# Reshaping a minibinder's interface with FosB

The surface covered by the binder was a stretch of strands and adjoining loops on the metallothiol transferase FosB from Legionella, where aromatic and aliphatic side chains lay among histidines and charged groups. The binder was a three-helix protein of 89 residues. Every structure and outcome here was computed, and none was measured.

Target sequence: MLPKNACLRHVALAVHKLDDCEQFYNLLGMHTELKTDDYAYLTGNGDNISLHKLHATFEATQRLEHIGFALDSIQGVDQLFHNLKKHGFNIAHPPKTFGIGTHSFSVFDPDGIKVEFTYHPPMWVKQ

Starting binder sequence: SPKMSDESRQQIMMDMMRLADDYVEAAKSASSGSSLGKARMEDAKQRIKRMYKALKKKYGDEGKEMWKKFLDLVEKRHGKDAADVFSGF

Modelled complex:
């Protein structure tokens, strides 16, 4: 069902020690693209990690916030969605196209981990 | 000028939209008198505000463009009154 050329591209982690975790991934060679008190967005050599800070008052204990697969077309995303829906997967949200052309849907796995499936359009069209 | 990766751009937009969804849902609880609802509204609002400030500071026009798209998406999903909460930042 997952296309052969799909790749695991993104991981979102829920962390207590946001600054320390950011530094850990920076030492591994990933660089921070955006940092707030609540989030860090890191990229490496085609890989992407986001860190979501757990604030004790409102946060769940789930440490894996979500993972993401990159697909190579809008049609591939939509075809996968229809197949997973037909097989009774738990849909988190149906396919949506964001204003920058990114096209994505998500499911929950049996343990409630969110799994994203995303197409990113080529950047050269707007440059 | 600096450029953000496509994956980070998507993840940031999705996180801001999740926070906006949280704000709107918490507002329903708050209007019923929930002090937890009020706290969740303020928390979501401040996280979105911090995201906008960081985007503008690091990415300038690209960050402002992402913010305009965020406001458009909030208006589409939750209505103009919801989007107006954030447009004053």
């Amino acid at each position: 069902m997952l296309p052969k050329n799909a790749c695991l591209r993104h991981v979102a982690l829920a962390v207590h020690k946001l600054d320390d975790c950011e530094q850990f991934y920076n030492l591994l060679g990933m660089h921070t693209e955006l940092k707030t008190d609540d989030y860090a967005y890191l990229t490496g050599n085609g890989d992407n990690i986001s860190l979501h800070k757990l604030h004790a008052t409102f946060e769940a204990t789930q440490r894996l916030e979500h993972i993401g697969f990159a697909l190579d077309s809008i049609q591939g995303v939509d075809q996968l969605f229809h197949n997973l829906k037909k097989h009774g997967f738990n849909i988190a949200h149906p396919p949506k196209t964001f204003g920058i052309g990114t096209h994505s849907f998500s499911v929950f796995d049996p343990d409630g981990i969110k799994v994203e499936f995303t197409y990113h359009p080529p950047m050269w069209v707007k440059q | 000028s600096p450029k953000m990766s496509d994956e980070s751009r998507q993840q940031i937009m999705m996180d801001m939209m999740r926070l906006a969804d949280d704000y709107v849902e918490a507002a329903k609880s708050a209007s019923s008198g929930s002090s937890l609802g009020k706290a969740r509204m303020e928390d979501a609002k401040q996280r979105i505000k911090r995201m906008y400030k960081a985007l503008k500071k690091k990415y300038g026009d690209e960050g402002k463009e992402m913010w305009k798209k965020f406001l458009d998406l909030v208006e589409k999903r939750h209505g103009k009154d919801a989007a107006d909460v954030f447009s004053g930042f």

Each variant was built on the running best and compared with it. Residues belong to the binder unless identified as the target's.

## 1. Positions 14 and 40

Asparagine in place of Met14, with leucine in place of Arg40, left predicted binding about unchanged. Met14, in the first helix, had rested against target Phe98 and Glu116, which asparagine only grazed. Leucine lost arginine's contact with target Phe58. Neither contact appeared essential, and the starting design remained the running best.

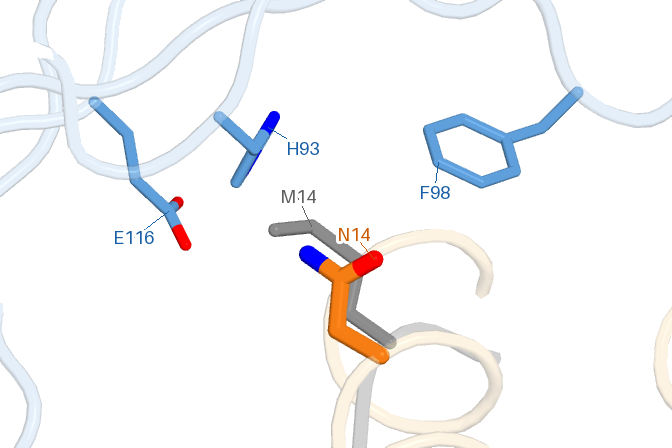
Asparagine in place of Met14 near target Phe98 and Glu116, with the old side chain gray, the new one orange and target residues blue. Only one of the repeated predictions is pictured each time, with dashes for its possible hydrogen bonds; the description keeps to bonds found in a majority of the models.

## 2. Positions 36, 59 and 77

The calculation was essentially indifferent to valine in place of both Leu36 and Tyr59, plus glutamine in place of Arg77. Position 36 made no lasting contact either way. Valine gave up tyrosine's hold on target Glu33 and Leu34, while glutamine removed a positive charge beside target Lys96. These effects may have cancelled, and nothing was kept.

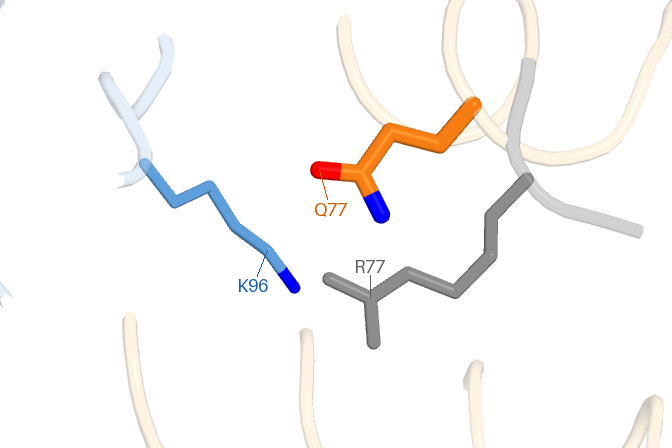
Glutamine in place of Arg77, beside target Lys96.

## 3. Positions 12 and 40

Tyrosine in place of Ile12 and leucine in place of Arg40 gave a predicted loss. Tyrosine met the same target residues as isoleucine, Leu34 and Tyr41, and leucine again left target Phe58. Since Leu40 had been tolerated in variant 1, the larger ring was the likelier cause, although its contacts showed no clear defect.

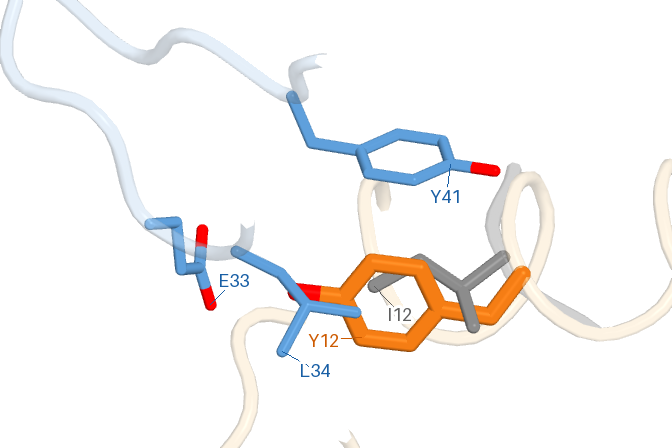
Tyrosine in place of Ile12, with target Glu33, Leu34 and Tyr41.

## 4. Positions 10, 51 and 62

With methionine in place of Gln10, leucine in place of Met51 and glutamine in place of Glu62, the binder was predicted to bind more tightly. Met10 gave up a hydrogen bond to target His120 but kept touching it and target Thr102, while also reaching target Phe98 and Thr118. Leu51, in the second helix, added target Thr36 to its contacts with target Tyr39 and Tyr41. Position 62 stayed off the interface. Broader nonpolar packing plausibly helped, and all three substitutions entered the running best.

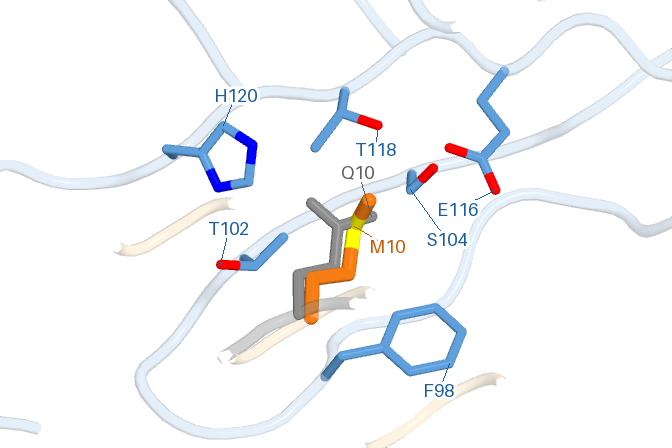
Methionine in place of Gln10, among target Phe98, Thr102, Thr118 and His120.

## 5. Positions 5, 15 and 40

The predicted effect was negative for alanine in place of Ser5, tyrosine in place of Asp15 and isoleucine in place of Arg40. Alanine lost the hydrogen bonds from the opening loop to target Glu33. Tyr15 still bonded to target His52 but no longer to target Tyr41. Ile40 settled against target Phe58, evidently without compensating.

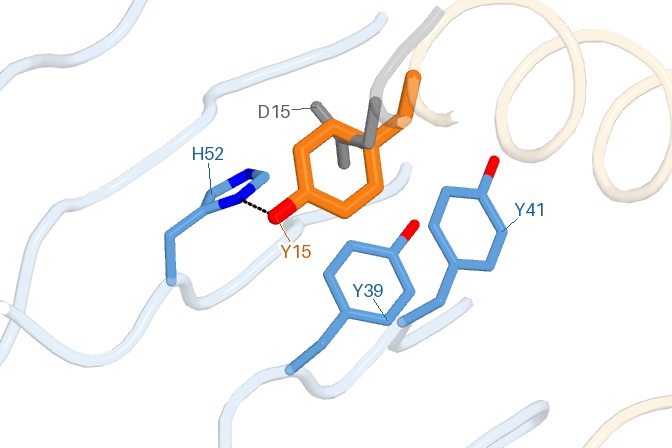
Tyrosine in place of Asp15, with target Tyr39, Tyr41 and His52.

## 6. Positions 8, 12 and 77

A large predicted loss followed from alanine in place of Ser8, lysine in place of Ile12 and methionine in place of Arg77. Without a hydroxyl, position 8 lost its hydrogen bonds to target Glu33 and Asn48. Lys12 formed a salt bridge with target Glu33 but brought charge against target Leu34 and Tyr41, where shedding water may have been costly. Met77 lay against target Lys96.

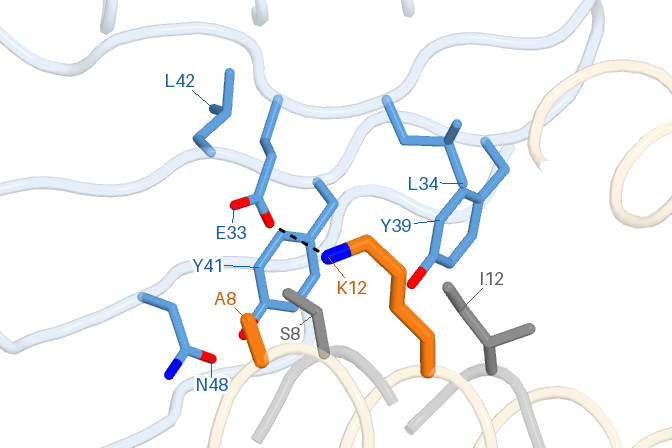
Lysine in place of Ile12 and alanine in place of Ser8, near target Glu33, Leu34, Tyr41 and Asn48.

## 7. Positions 9, 47 and 51

Alanine in place of Arg9, lysine in place of Arg47 and methionine in place of Leu51 were together disfavored by the calculation. Alanine lost contact with target Ile100, lysine lost the salt bridge to target Asp38, and methionine kept only target Tyr39 of leucine's partners. The whole binder also shifted, making the cause hard to locate.

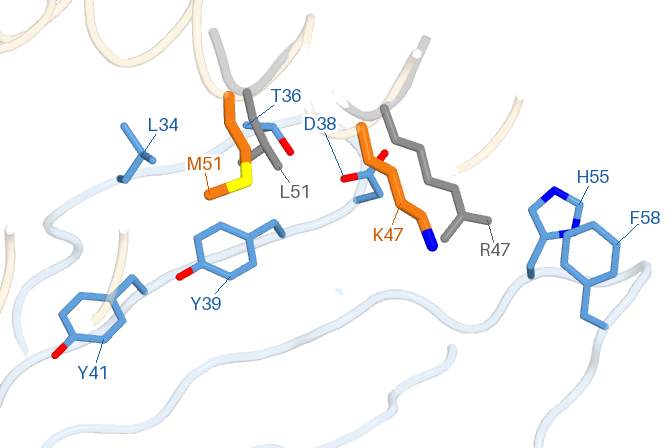
Methionine in place of Leu51 and lysine in place of Arg47, near target Thr36, Asp38, Tyr39 and Tyr41.

## 8. Positions 6, 7 and 59

The variant with phenylalanine in place of Asp6, valine in place of Glu7 and arginine in place of Tyr59 was predicted to bind more weakly. Phe6 added contact with target Pro121. Val7 removed a negative charge near target Glu116 but forfeited the hydrogen bond to target His120, and Arg59 left target Glu33 and Leu34. No single change could be blamed.

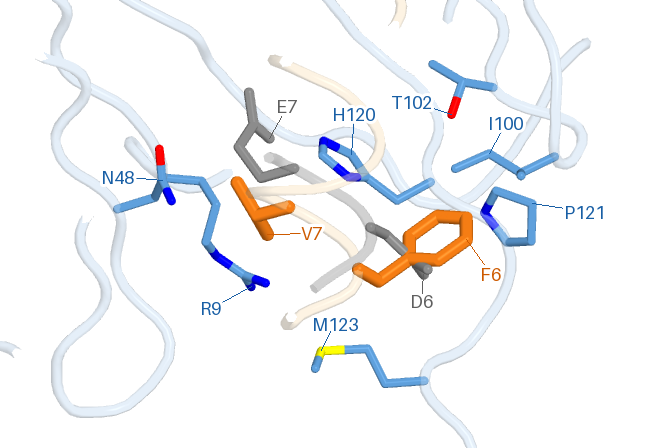
Valine in place of Glu7 and phenylalanine in place of Asp6, near target Asn48, His120, Pro121 and Met123.

## 9. Positions 13, 73 and 77

Phenylalanine in place of Met13, glutamine in place of Leu73 and glutamate in place of Arg77 produced a predicted gain. Positions 13 and 73 had lacked stable contacts. Now Phe13 lay against target Phe98 and Ile100, and Gln73, in the third helix, touched target Phe98 and hydrogen-bonded to the backbone of target Gly99. Glu77 turned repulsion from target Lys96 into a salt bridge. Any of these could have contributed, and all were carried forward.

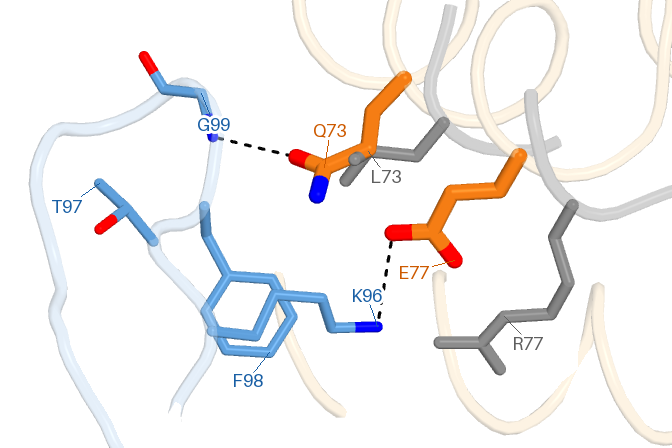
Glutamine in place of Leu73 and glutamate in place of Arg77, beside target Lys96, Phe98 and Gly99.

## 10. Positions 7, 13 and 58

The calculation disfavored histidine in place of Glu7, tryptophan in place of Phe13 and glutamate in place of Lys58. His7 lost the hydrogen bond to target His120, and Glu58 lost those to the backbone of target Thr32 and Glu33. Tryptophan merely brushed target Phe98 and left target Ile100, suggesting that a bigger ring fitted less well.

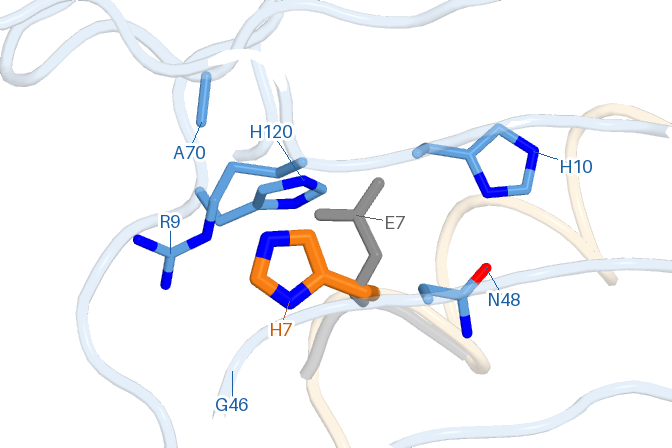
Histidine in place of Glu7, near target Arg9, His10, Asn48 and His120.

## 11. Positions 5 and 15

Threonine in place of Ser5 and phenylalanine in place of Asp15 brought a predicted loss. Despite its hydroxyl, threonine did not keep serine's bonds to target Glu33. Phe15 exchanged the hydrogen bond to target Tyr41 for packing against target Tyr39 and His52. As in variant 5, a ring may have suited this polar spot poorly, but position 5 changed both times.

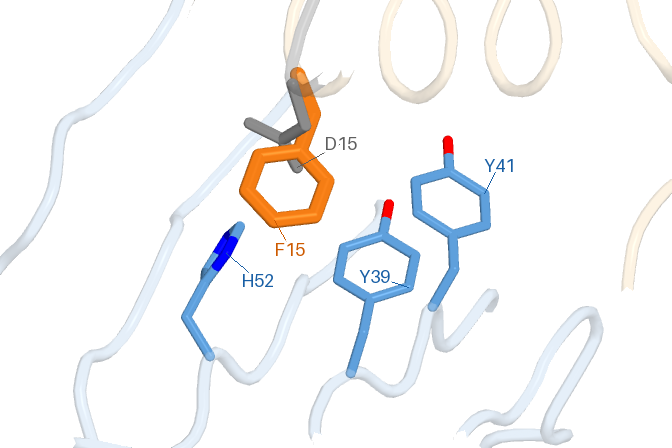
Phenylalanine in place of Asp15, with target Tyr39, Tyr41 and His52.

## 12. Positions 7, 15 and 73

Little predicted change came from valine in place of Glu7, glutamate in place of Asp15 and leucine in place of Gln73. Val7 lost its predecessor's bond to target His120, and Leu73 the bond to target Gly99, so neither seemed indispensable here. Glu15 hydrogen-bonded to target Tyr39 instead of Tyr41, though it approached target Glu65. The running best stood.

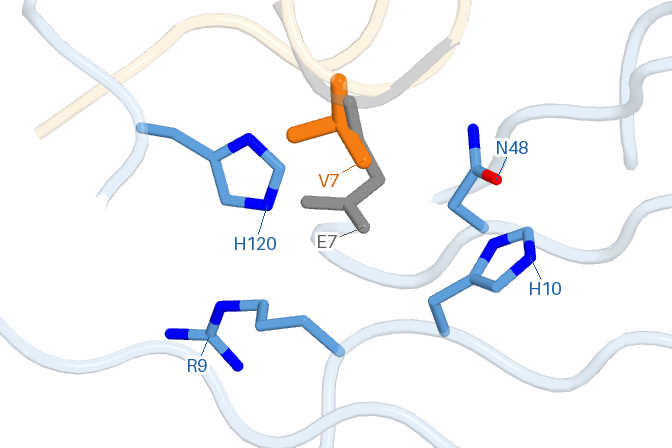
Valine in place of Glu7, near target Arg9, His10, Asn48 and His120.

## 13. Positions 58 and 59

For arginine in place of Lys58 and tryptophan in place of Tyr59, the predicted effect was roughly neutral. Arginine retained the hydrogen bond to the backbone of target Glu33 and touched target Leu34, perhaps covering for tryptophan, which left both. Neither substitution was adopted.

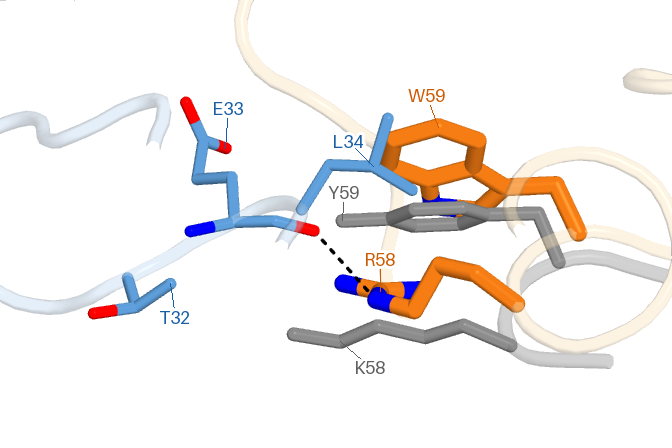
Arginine in place of Lys58 and tryptophan in place of Tyr59, near target Thr32, Glu33 and Leu34.

## 14. Positions 9, 13 and 47

With glutamine in place of Arg9, lysine in place of Phe13 and tyrosine in place of Arg47, the binder was predicted to bind far more weakly. Gln9 and Lys13 both lost target Ile100, and lysine scarcely reached target Phe98. Tyr47 gained a hydrogen bond to target His55. Uncovering the hydrophobic patch probably outweighed that addition.

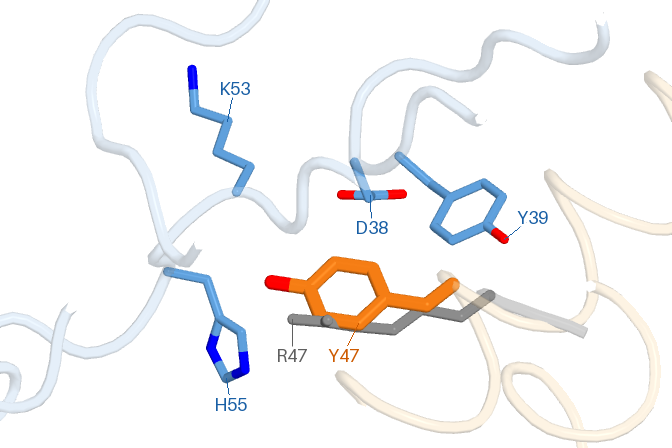
Tyrosine in place of Arg47, with target Asp38, Tyr39, Lys53 and His55.

## 15. Positions 4 and 5

Lysine in place of Met4 and asparagine in place of Ser5 were favored by the calculation. Met4 had only skimmed target Glu33, and lysine made no lasting contact. Asn5 left that glutamate to touch target Thr43 and hydrogen-bond to the backbone of target Asp47. Meanwhile Ser8 bonded to target Thr43, and Arg9 left target Ile100 for a salt bridge with target Glu33 and a bond to the backbone of target Met123. This rearranged network may explain the result, and both substitutions joined the running best.

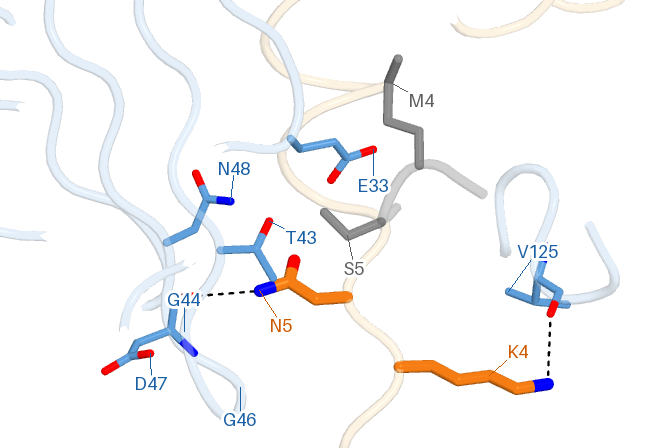
Asparagine in place of Ser5 and lysine in place of Met4, near target Glu33, Thr43 and Asp47.

## 16. Positions 7, 9 and 54

The predicted effect was strongly negative for alanine in place of Glu7, asparagine in place of Arg9 and glutamate in place of Ala54. Ala7 kept only its contact with target Asn48. Asn9, short and neutral, lost both the salt bridge to target Glu33 and the bond to target Met123. Glu54 put charge against hydrophobic target Leu34. Each was a plausible cost.

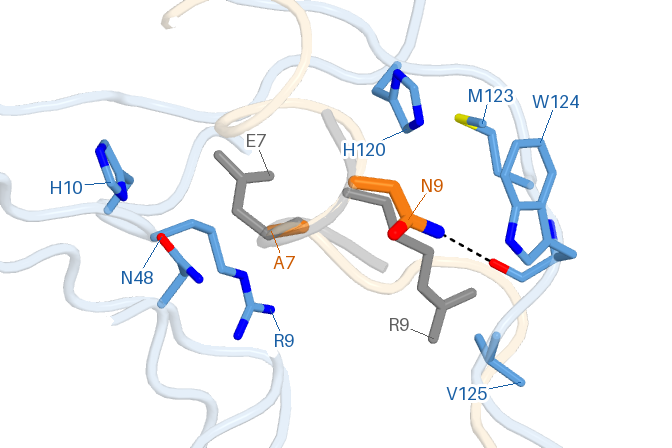
Asparagine in place of Arg9 and alanine in place of Glu7, near target Asn48, His120, Met123 and Trp124.

## 17. Positions 6, 39 and 73

Proline in place of Asp6, leucine in place of Ala39 and leucine in place of Gln73 led to a large predicted loss. Proline lost aspartate's packing and hydrogen bond with target Met123. Leu39 touched target Phe58, as alanine had, and Leu73 lost the bond to target Gly99. Because variant 12 had tolerated Leu73, a loop distorted by rigid proline was a reasonable, unproven suspect.

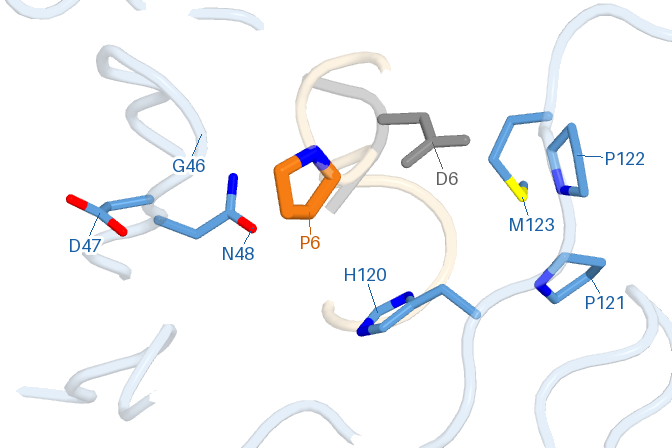
Proline in place of Asp6, near target His120, Pro121, Pro122 and Met123.

## 18. Positions 2, 13 and 59

The calculation disfavored glycine in place of Pro2, valine in place of Phe13 and tryptophan in place of Tyr59. Glycine lost only a glancing contact with target Gly46. Valine kept target Ile100 but no longer reached target Phe98. Tryptophan exchanged contacts with target Glu33 and Trp124 for target Leu34, and Arg9's salt bridge also disappeared. Both regions may have contributed.

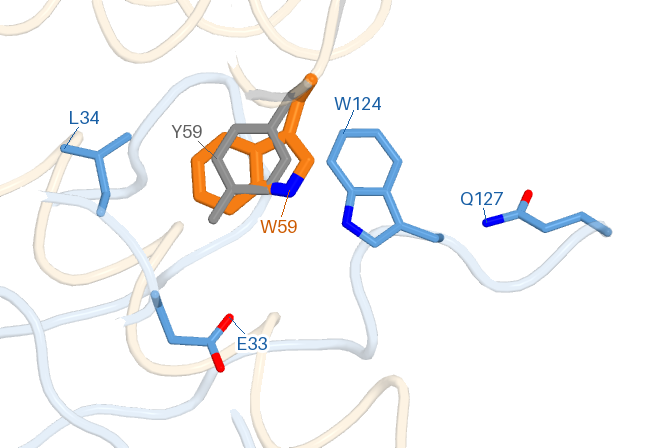
Tryptophan in place of Tyr59, near target Glu33, Leu34, Trp124 and Gln127.

## What the predictions favored

The overall best was variant 15, which included the substitutions from variants 4 and 9. It was predicted to bind far more tightly than the starting design, with a confidently modelled interface.

Final binder sequence: SPKKNDESRMQIFMDMMRLADDYVEAAKSASSGSSLGKARMEDAKQRIKRLYKALKKKYGDQGKEMWKKFLDQVEKEHGKDAADVFSGF

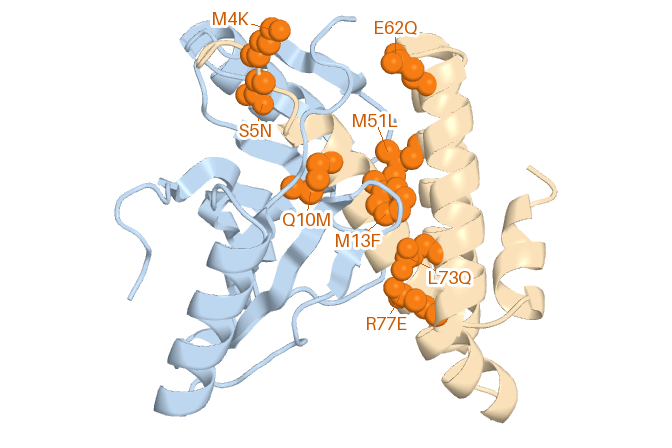
The final complex, with the target pale blue, the binder pale orange and side chains that differ from the start as orange spheres.

Because substitutions came in groups, preferences at single positions remained inferences. The predictions favored well-fitted hydrophobic side chains: methionine at 10 and phenylalanine at 13 around target Phe98, Ile100 and Thr118, and isoleucine at 12 and leucine at 51 around target Leu34, Tyr39 and Tyr41.

They also favored complementary polar groups: asparagine at 5, aspartate at 6, serine at 8 and an acid at 15, with Arg9 facing target Glu33, Arg47 facing target Asp38 and Glu77 facing target Lys96. Gln11 bonded to target His10 and His66 but was never varied.

The changes to avoid, judging from the disfavored variants, were rings at 12 or 15, charge at 12, 13 or 54, a larger or smaller residue at 13, proline at 6, and removal of Arg9.